Designing a minibinder against Halomarina ester cyclase

A tryptophan on a strand, set between a glutamate and other strand residues both charged and oily, is the landmark of this site on an ester cyclase from Halomarina. The binder is a 92-residue miniprotein. All structures and effects on binding described here are computed, and none has been tested experimentally.

Target sequence: MAVTTRTNKEHIERFNREVFNGRNYDRIDELVTEDFVQHGAPGAGDIHGREAMKEYMMMLHSGFSDLESTVEAMVAEGDYVATRYTYRGTHDGEYMGIPPTDRPAEISGMVLSRVEDGKTAETWVEADMLGLLQQVGVVQMGERSPEPNH

Starting binder: GDPDDERVLRIPLSFLNFRPSARALGDDDLENLNPSQRDYLRMKIYLQERLLKKFKERKGLGPDDDGEVEISRKEFKEVMEELKKEFEEEKQ

Folding the sequences together gives this model.
Amino acid sequence: MAVTTRTNKEHIERFNREVFNGRNYDRIDELVTEDFVQHGAPGAGDIHGREAMKEYMMMLHSGFSDLESTVEAMVAEGDYVATRYTYRGTHDGEYMGIPPTDRPAEISGMVLSRVEDGKTAETWVEADMLGLLQQVGVVQMGERSPEPNH
Amino acid sequence: GDPDDERVLRIPLSFLNFRPSARALGDDDLENLNPSQRDYLRMKIYLQERLLKKFKERKGLGPDDDGEVEISRKEFKEVMEELKKEFEEEKQ
């Protein structure tokens, strides 16, 4: 039966709802394996274990207190889920050593997740960090060529 | 090896398509970032610009193919490490 793939999608959605959006960091102990690894996290490098994942989430939320993540699409097979996200927030705290700019940002990302016995065991994260830094004004807005005007 | 490393996930190629807003960044564009932040950003842009193409090449797909691709955990890790290595070599 295909219960595992549907359950794995529901698990990823639960993490997004309760931890990423809901700020229930203690839920990570239930939803993430003890030997968890996250690869490619923006501004953090590889993250190992539940406590580091909590710290990472807290860092994100301290930089963007209204940060929300929307699931745009999901594909699941076996133990793997690939998810496209839109992240939205206002840069109202320090992030990656960059002081708050109070500017809004909206970027896309993709996460490949391996789920083991109902807990996330490993993730690979890619997000539009250039777009983020441009929207908050830290990196110059990229034009395809030097624009005479818009 | 690990049977999970051999499992494949069929994903839309659009999941691997990242398009940074700036095609060419000089030091002036990044002047508000410290050197570590600049290196990180350049590495991510390098990877994201090439990820889709690298998988297409591995699977024998042309540049105009836009369907799905089968990936395994092992392949994804290999591609990411290859691109990181290429970035470091070109940075020199």

Every mutation is in the binder. Each mutant is made from, and compared with, the current lead, which at first is the starting binder.

1. Q: How would binding shift if the binder took on Q37F? A: It is predicted to stay about the same, so the lead stands. In the binder's first helix, Q37 hydrogen-bonds to the backbone of target M96. Phenylalanine instead rests against target P42, M96 and I98, while the binder's preceding loop loses hydrogen bonds to target V138 and Q140. Gains and losses may cancel.

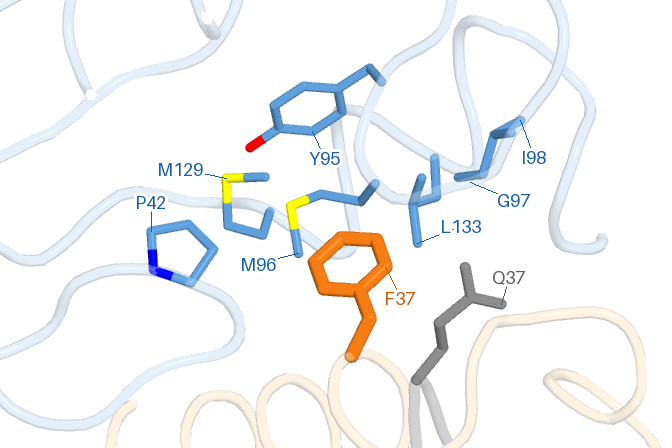
Q37F near target P42, M96 and I98, with the old side chain gray, the new one orange and target residues blue. Only one of the repeated predictions is pictured each time, with dashes for its possible hydrogen bonds; the description keeps to bonds found in a majority of the models.

2. Q: Does L41Y sacrifice binding strength? A: No, predicted strength improves, and this mutant becomes the current lead. Leucine on the first helix touches target M129, L130 and L133. Tyrosine gives up L130 but reaches target M96, so its larger ring plausibly bridges the target's oily helix and the neighboring loop.

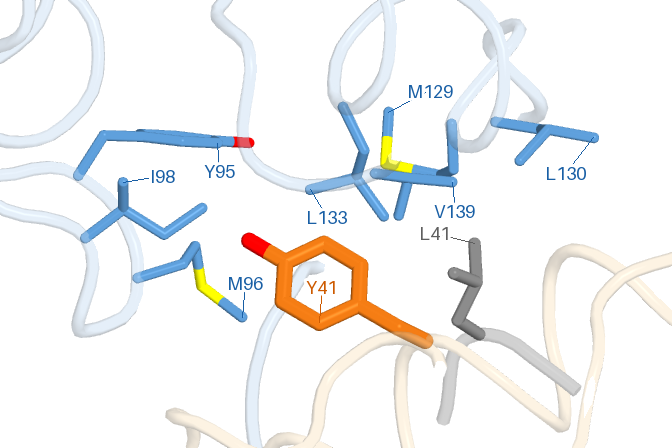
L41Y among target M96, M129, L130 and L133.

3. Q: How is the favorability of binding affected by Y40A, I45L and F76Y together? A: It drops sharply in the prediction, with no reliable placement of the binder, and the mutant is set aside. In the lead, first-helix Y40 lies on target P42 and G43, I45 meets target M129 and L130, and second-helix F76 meets target M110, L112 and W124. Removing a ring, reshaping a side chain or adding a hydroxyl among oily residues could each hurt, but their effects cannot be separated.

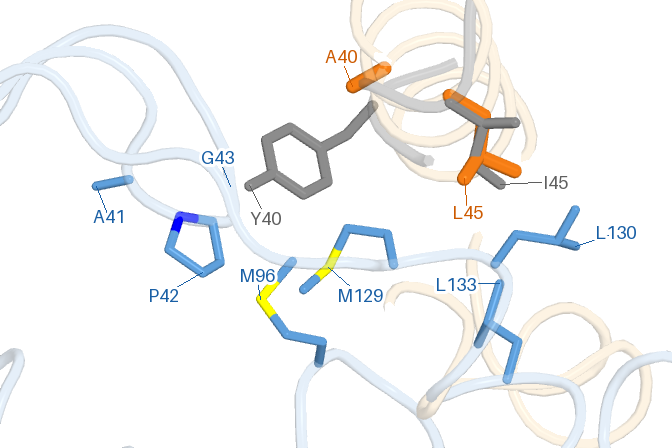
Y40A and I45L laid onto the earlier design's pose, near target P42, G43, M129 and L130.

4. Q: Which binds more tightly, the F18I and R23Q mutant or the current lead? A: The mutant is predicted to, and both loop mutations carry forward. Isoleucine keeps phenylalanine's contacts with target E126 and A127, leaves G109 and M110, and adds D128. Glutamine settles against target M141, which arginine only grazed. The smaller side chains may seat the loop better, though neither earns the credit alone.

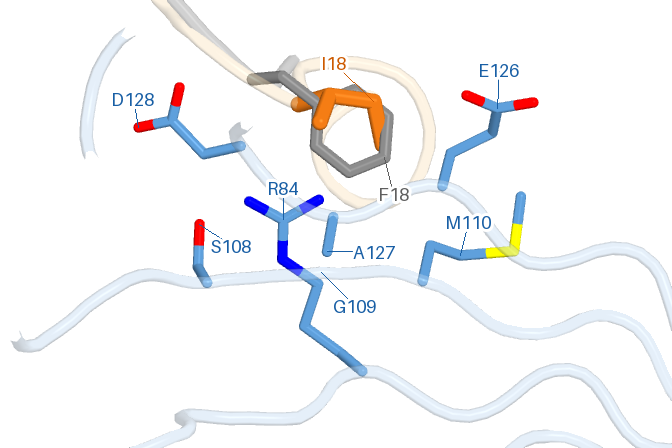
F18I beside target M110, E126, A127 and D128.

5. Q: Would I regret ordering L9I? A: No, modeled binding improves, making this the current lead. On the binder's first strand, isoleucine keeps contact with target V75, A76 and E77 and trades A82 for Y80 and V81. Binder R10 gains a backbone hydrogen bond to target E77. Side chains that branch near the backbone suit strands, which may help this one line up.

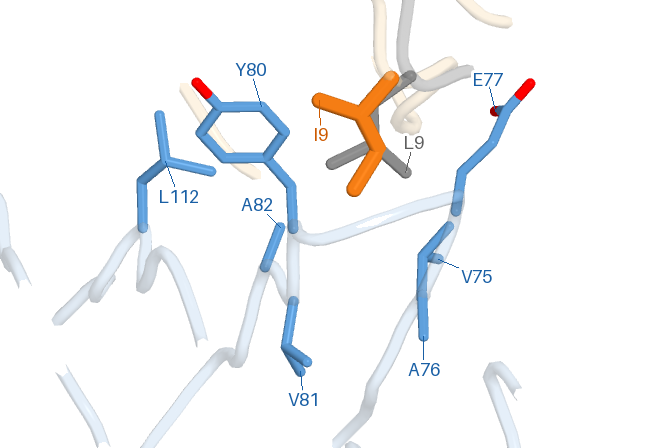
L9I against target V75, A76, E77, Y80 and V81.

6. Q: Does V8P weaken or strengthen binding? A: It weakens predicted binding and is not kept. Either residue at this loop position only brushes target E77, so direct contacts explain little. Proline may constrain the backbone just before the strand; farther away, binder Q23 loses hydrogen bonds to target Q134 and Q140.

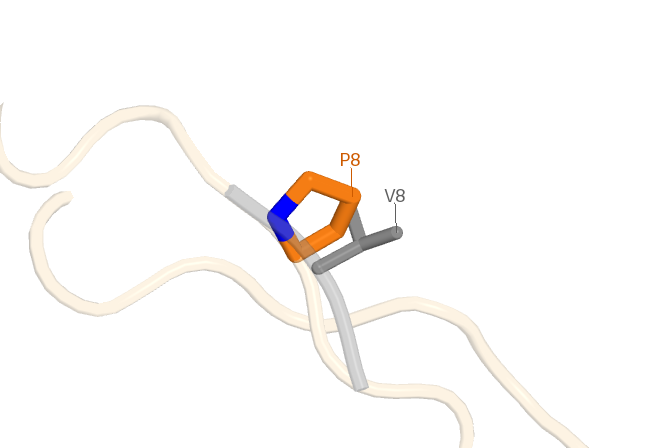
V8P, with no target residue close enough to be drawn.

7. Q: How would binding respond to N17E with R73K? A: The model expects little shift, and the lead stays. Loop position 17 hydrogen-bonds to target R84 through backbone, which survives the swap. On the second helix, lysine keeps arginine's salt bridge to target E122 and contact with W124, so the chemistry is largely conserved.

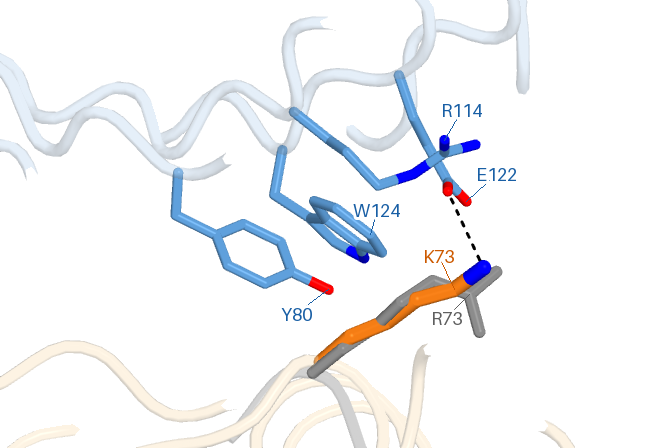
R73K near target Y80, R114, E122 and W124.

8. Q: Does R19N cost binding strength? A: Yes, the predicted loss is large, and the lead holds. This loop arginine forms a salt bridge with target D128 and leans on L130. Asparagine offers D128 a neutral hydrogen bond instead, and binder Q23 loses bonds to the backbone of target Q140 and G142. In this particular sequence, the shorter side chain may support the loop less well.

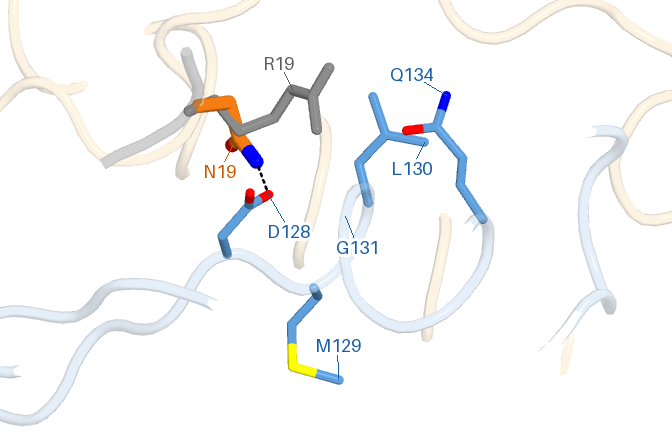
R19N beside target D128 and L130.

9. Q: What do V8P, Q37F and L47R do to the favorability of binding? A: It falls steeply in the model, which finds no dependable pose, so none is kept. In the lead, V8 skims target E77, Q37 touches target G97, and first-helix L47 has no consistent partner. Proline already hurt alone and Q37F was neutral earlier; the new arginine might also disturb the binder's own fold.

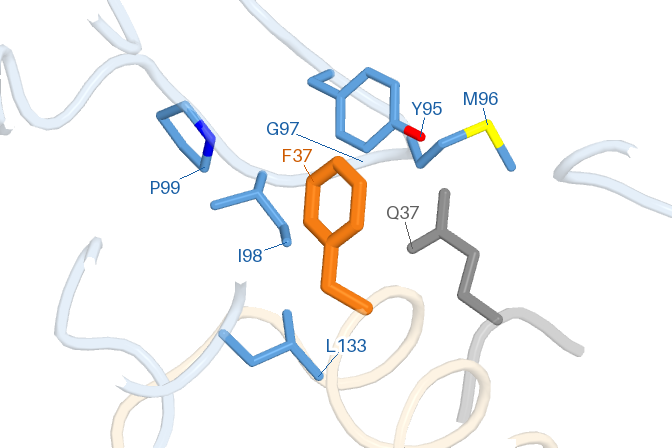
Q37F laid onto the earlier design's pose, near target M96, G97 and I98.

10. Q: Between the current lead and a mutant with R7Q, N17E and R19N, which binds more tightly? A: The prediction favors the mutant, and all three carry forward. At loop position 7, a salt bridge to target D79 gives way to hydrogen bonds with its side chain and backbone, plus packing against D79 and Y80. Binder E17 keeps the backbone bond to target R84, while N19 hardly reaches target D128. Since R19N hurt alone, context evidently matters. Glutamine's closer fit may compensate, but it is not tested by itself.

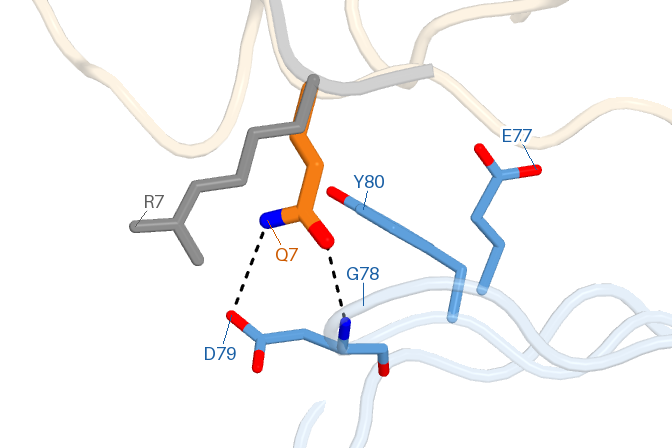
R7Q beside target D79 and Y80.

11. Q: Would I regret ordering R73K with M80L? A: Not really; predicted binding is about level, and the lead remains. Lysine again preserves the salt bridge to target E122 and packing on W124. Nearby on the second helix, methionine and leucine both merely skim the target around E126, so little seems at stake.

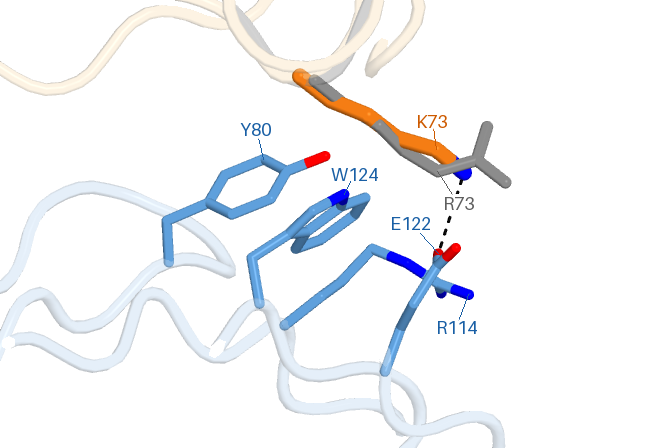
R73K among target Y80, R114, E122 and W124.

12. Q: Do N34P, R73K and F76L weaken or strengthen binding? A: Neither, by the model's estimate, so they are left behind. Loop position 34 goes from no regular contact to grazing target G97, and lysine still pairs with target E122. Leucine retains target W124 but loses M110 and L112. Full coverage of that patch appears dispensable here, perhaps offset by new binder loop contacts with target L130 and I98.

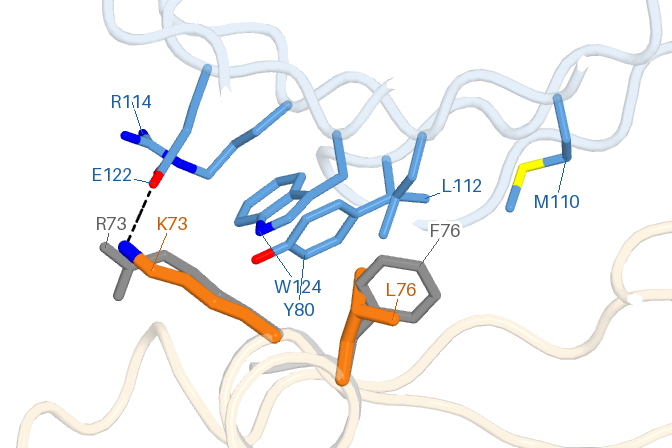
R73K and F76L near target M110, L112, E122 and W124.

13. Q: How would binding shift with G26T? A: It is expected to hold steady, leaving the lead in place. The loop glycine only just reaches target R144, and threonine makes no lasting contact. This position probably contributes little.

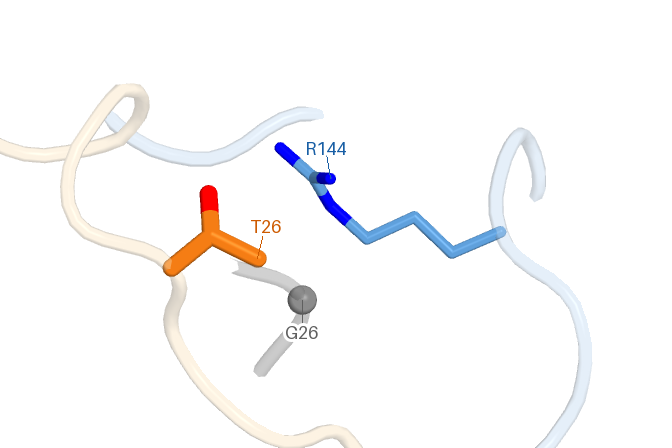
G26T near target R144.

14. Q: Do Q37S and R73H sacrifice binding strength? A: No, predicted strength is preserved, though the lead is not replaced. Serine hydrogen-bonds to the backbone of target M96, which glutamine only brushed. Histidine exchanges the salt bridge for hydrogen bonds to target E122 and W124 and avoids the like-charge encounter with R114. Hydrogen bonding may serve here as well as charge.

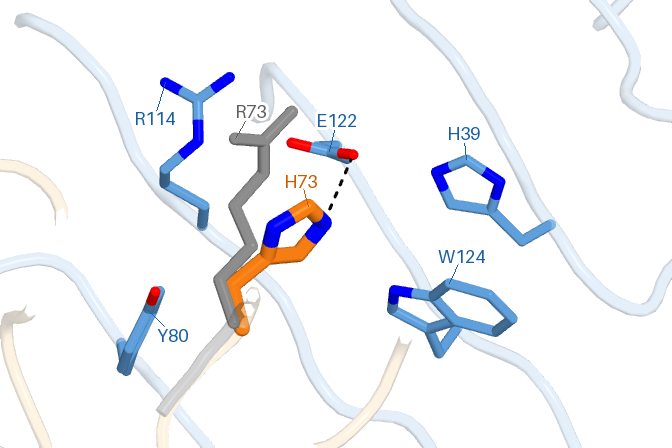
Q37S's partner mutation R73H among target Y80, R114, E122 and W124.

15. Q: How does V8P affect the favorability of binding in the current lead? A: The computed favorability goes down, and valine stays. Contact with target E77 remains marginal, but neighboring binder Q7 loses its packing and side-chain hydrogen bond with target D79. The lost contacts differ from those in mutant 6, which fits a backbone effect.

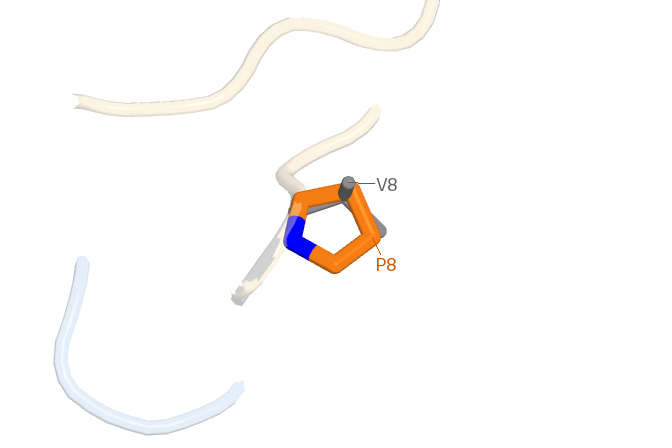
V8P, with no target residue near enough to show.

16. Q: Which binds more tightly, the Q7R and I18E mutant or the current lead? A: The lead does, by a wide predicted margin, and it stays. The restored arginine loses glutamine's hold on target D79. Glutamate abandons isoleucine's packing on target E126 and A127, and binder Q48 loses its hydrogen bonds to both. Repulsion from acidic target E126 and D128 is a plausible cause, although both mutations may contribute.

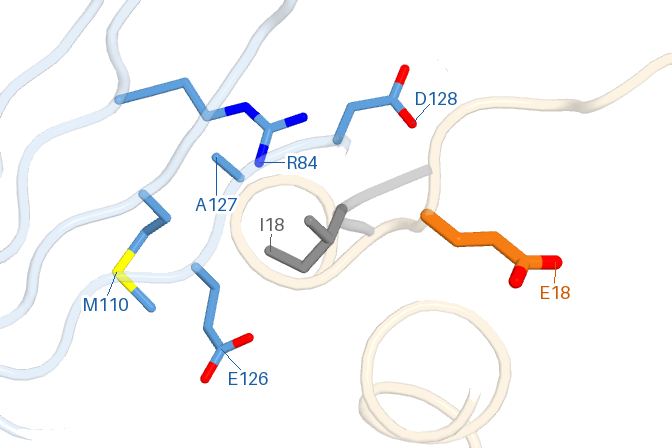
I18E near target E126, A127 and D128.

17. Q: Would I regret ordering D4A, V8P and Y40E together? A: Probably; predicted binding is far worse, with no trustworthy pose, so the lead stands. The mutations remove loop D4's salt bridge to target R114, introduce the unfavorable proline, and take away the ring that lies on target P42, G43 and M96. The blame cannot be divided.

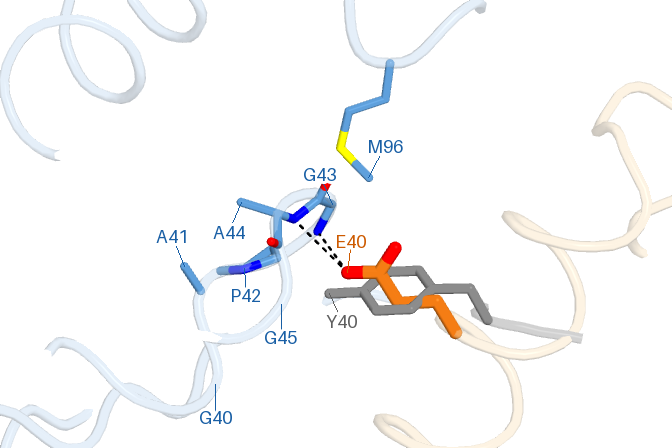
Y40E near target A41, P42, G43 and M96.

18. Q: Do Q37F, K44E and K77E weaken or strengthen binding? A: Neither; the prediction is steady, and the lead is retained. Phenylalanine now rests on target M96 and G97. First-helix position 44 swaps its salt bridge to target E126 for a like-charge approach and contact with M129, while second-helix position 77 touches target W124 with either charge. Added packing may offset the lost bridge, but the contacts do not settle this.

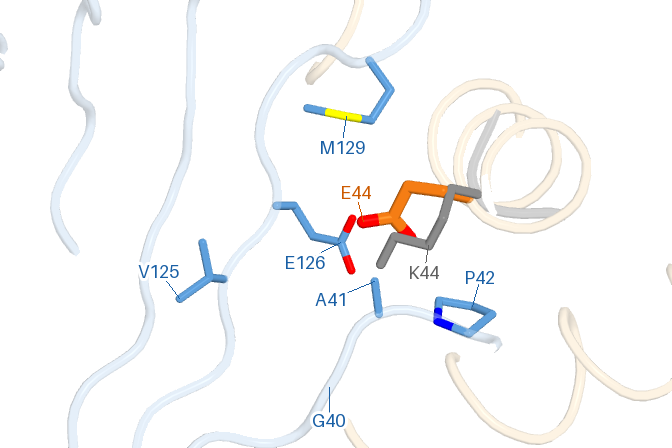
K44E near target G40, E126 and M129.

The best design overall is mutant 10, predicted to bind far better than the start. It carries R7Q, L9I, N17E, F18I, R19N, R23Q and L41Y.

Final binder: GDPDDEQVIRIPLSFLEINPSAQALGDDDLENLNPSQRDYYRMKIYLQERLLKKFKERKGLGPDDDGEVEISRKEFKEVMEELKKEFEEEKQ

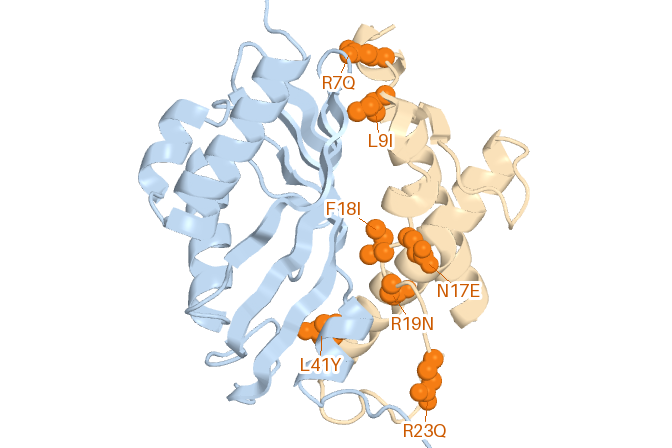
The final complex, with the target pale blue, the binder pale orange and the side chains that differ from the start as orange spheres.

What does this target want? The predictions favor tyrosine at binder position 41, spanning target M96, M129 and L133, and isoleucine at 9, along target V75 to V81. With less certainty, because they arrive in combinations, they favor glutamine at 7 beside target D79 and a compact, oily residue at 18 beside target E126 and A127.

The modeled interface also rests on binder F15 over the target's strands, Y40 on the loop around target P42, I45 against target M129 and L130, and Q48 hydrogen-bonding around target E126. Near target W124 there is more latitude: binder position 73 accepts arginine, lysine or histidine, and 76 accepts phenylalanine or leucine. Position 37 tolerates polar or aromatic side chains.

The predictions argue against proline at binder position 8 and against R19N on its own. Glutamate at 18 and replacement of Y40 also warrant caution, since each appears only in combinations predicted to bind far worse.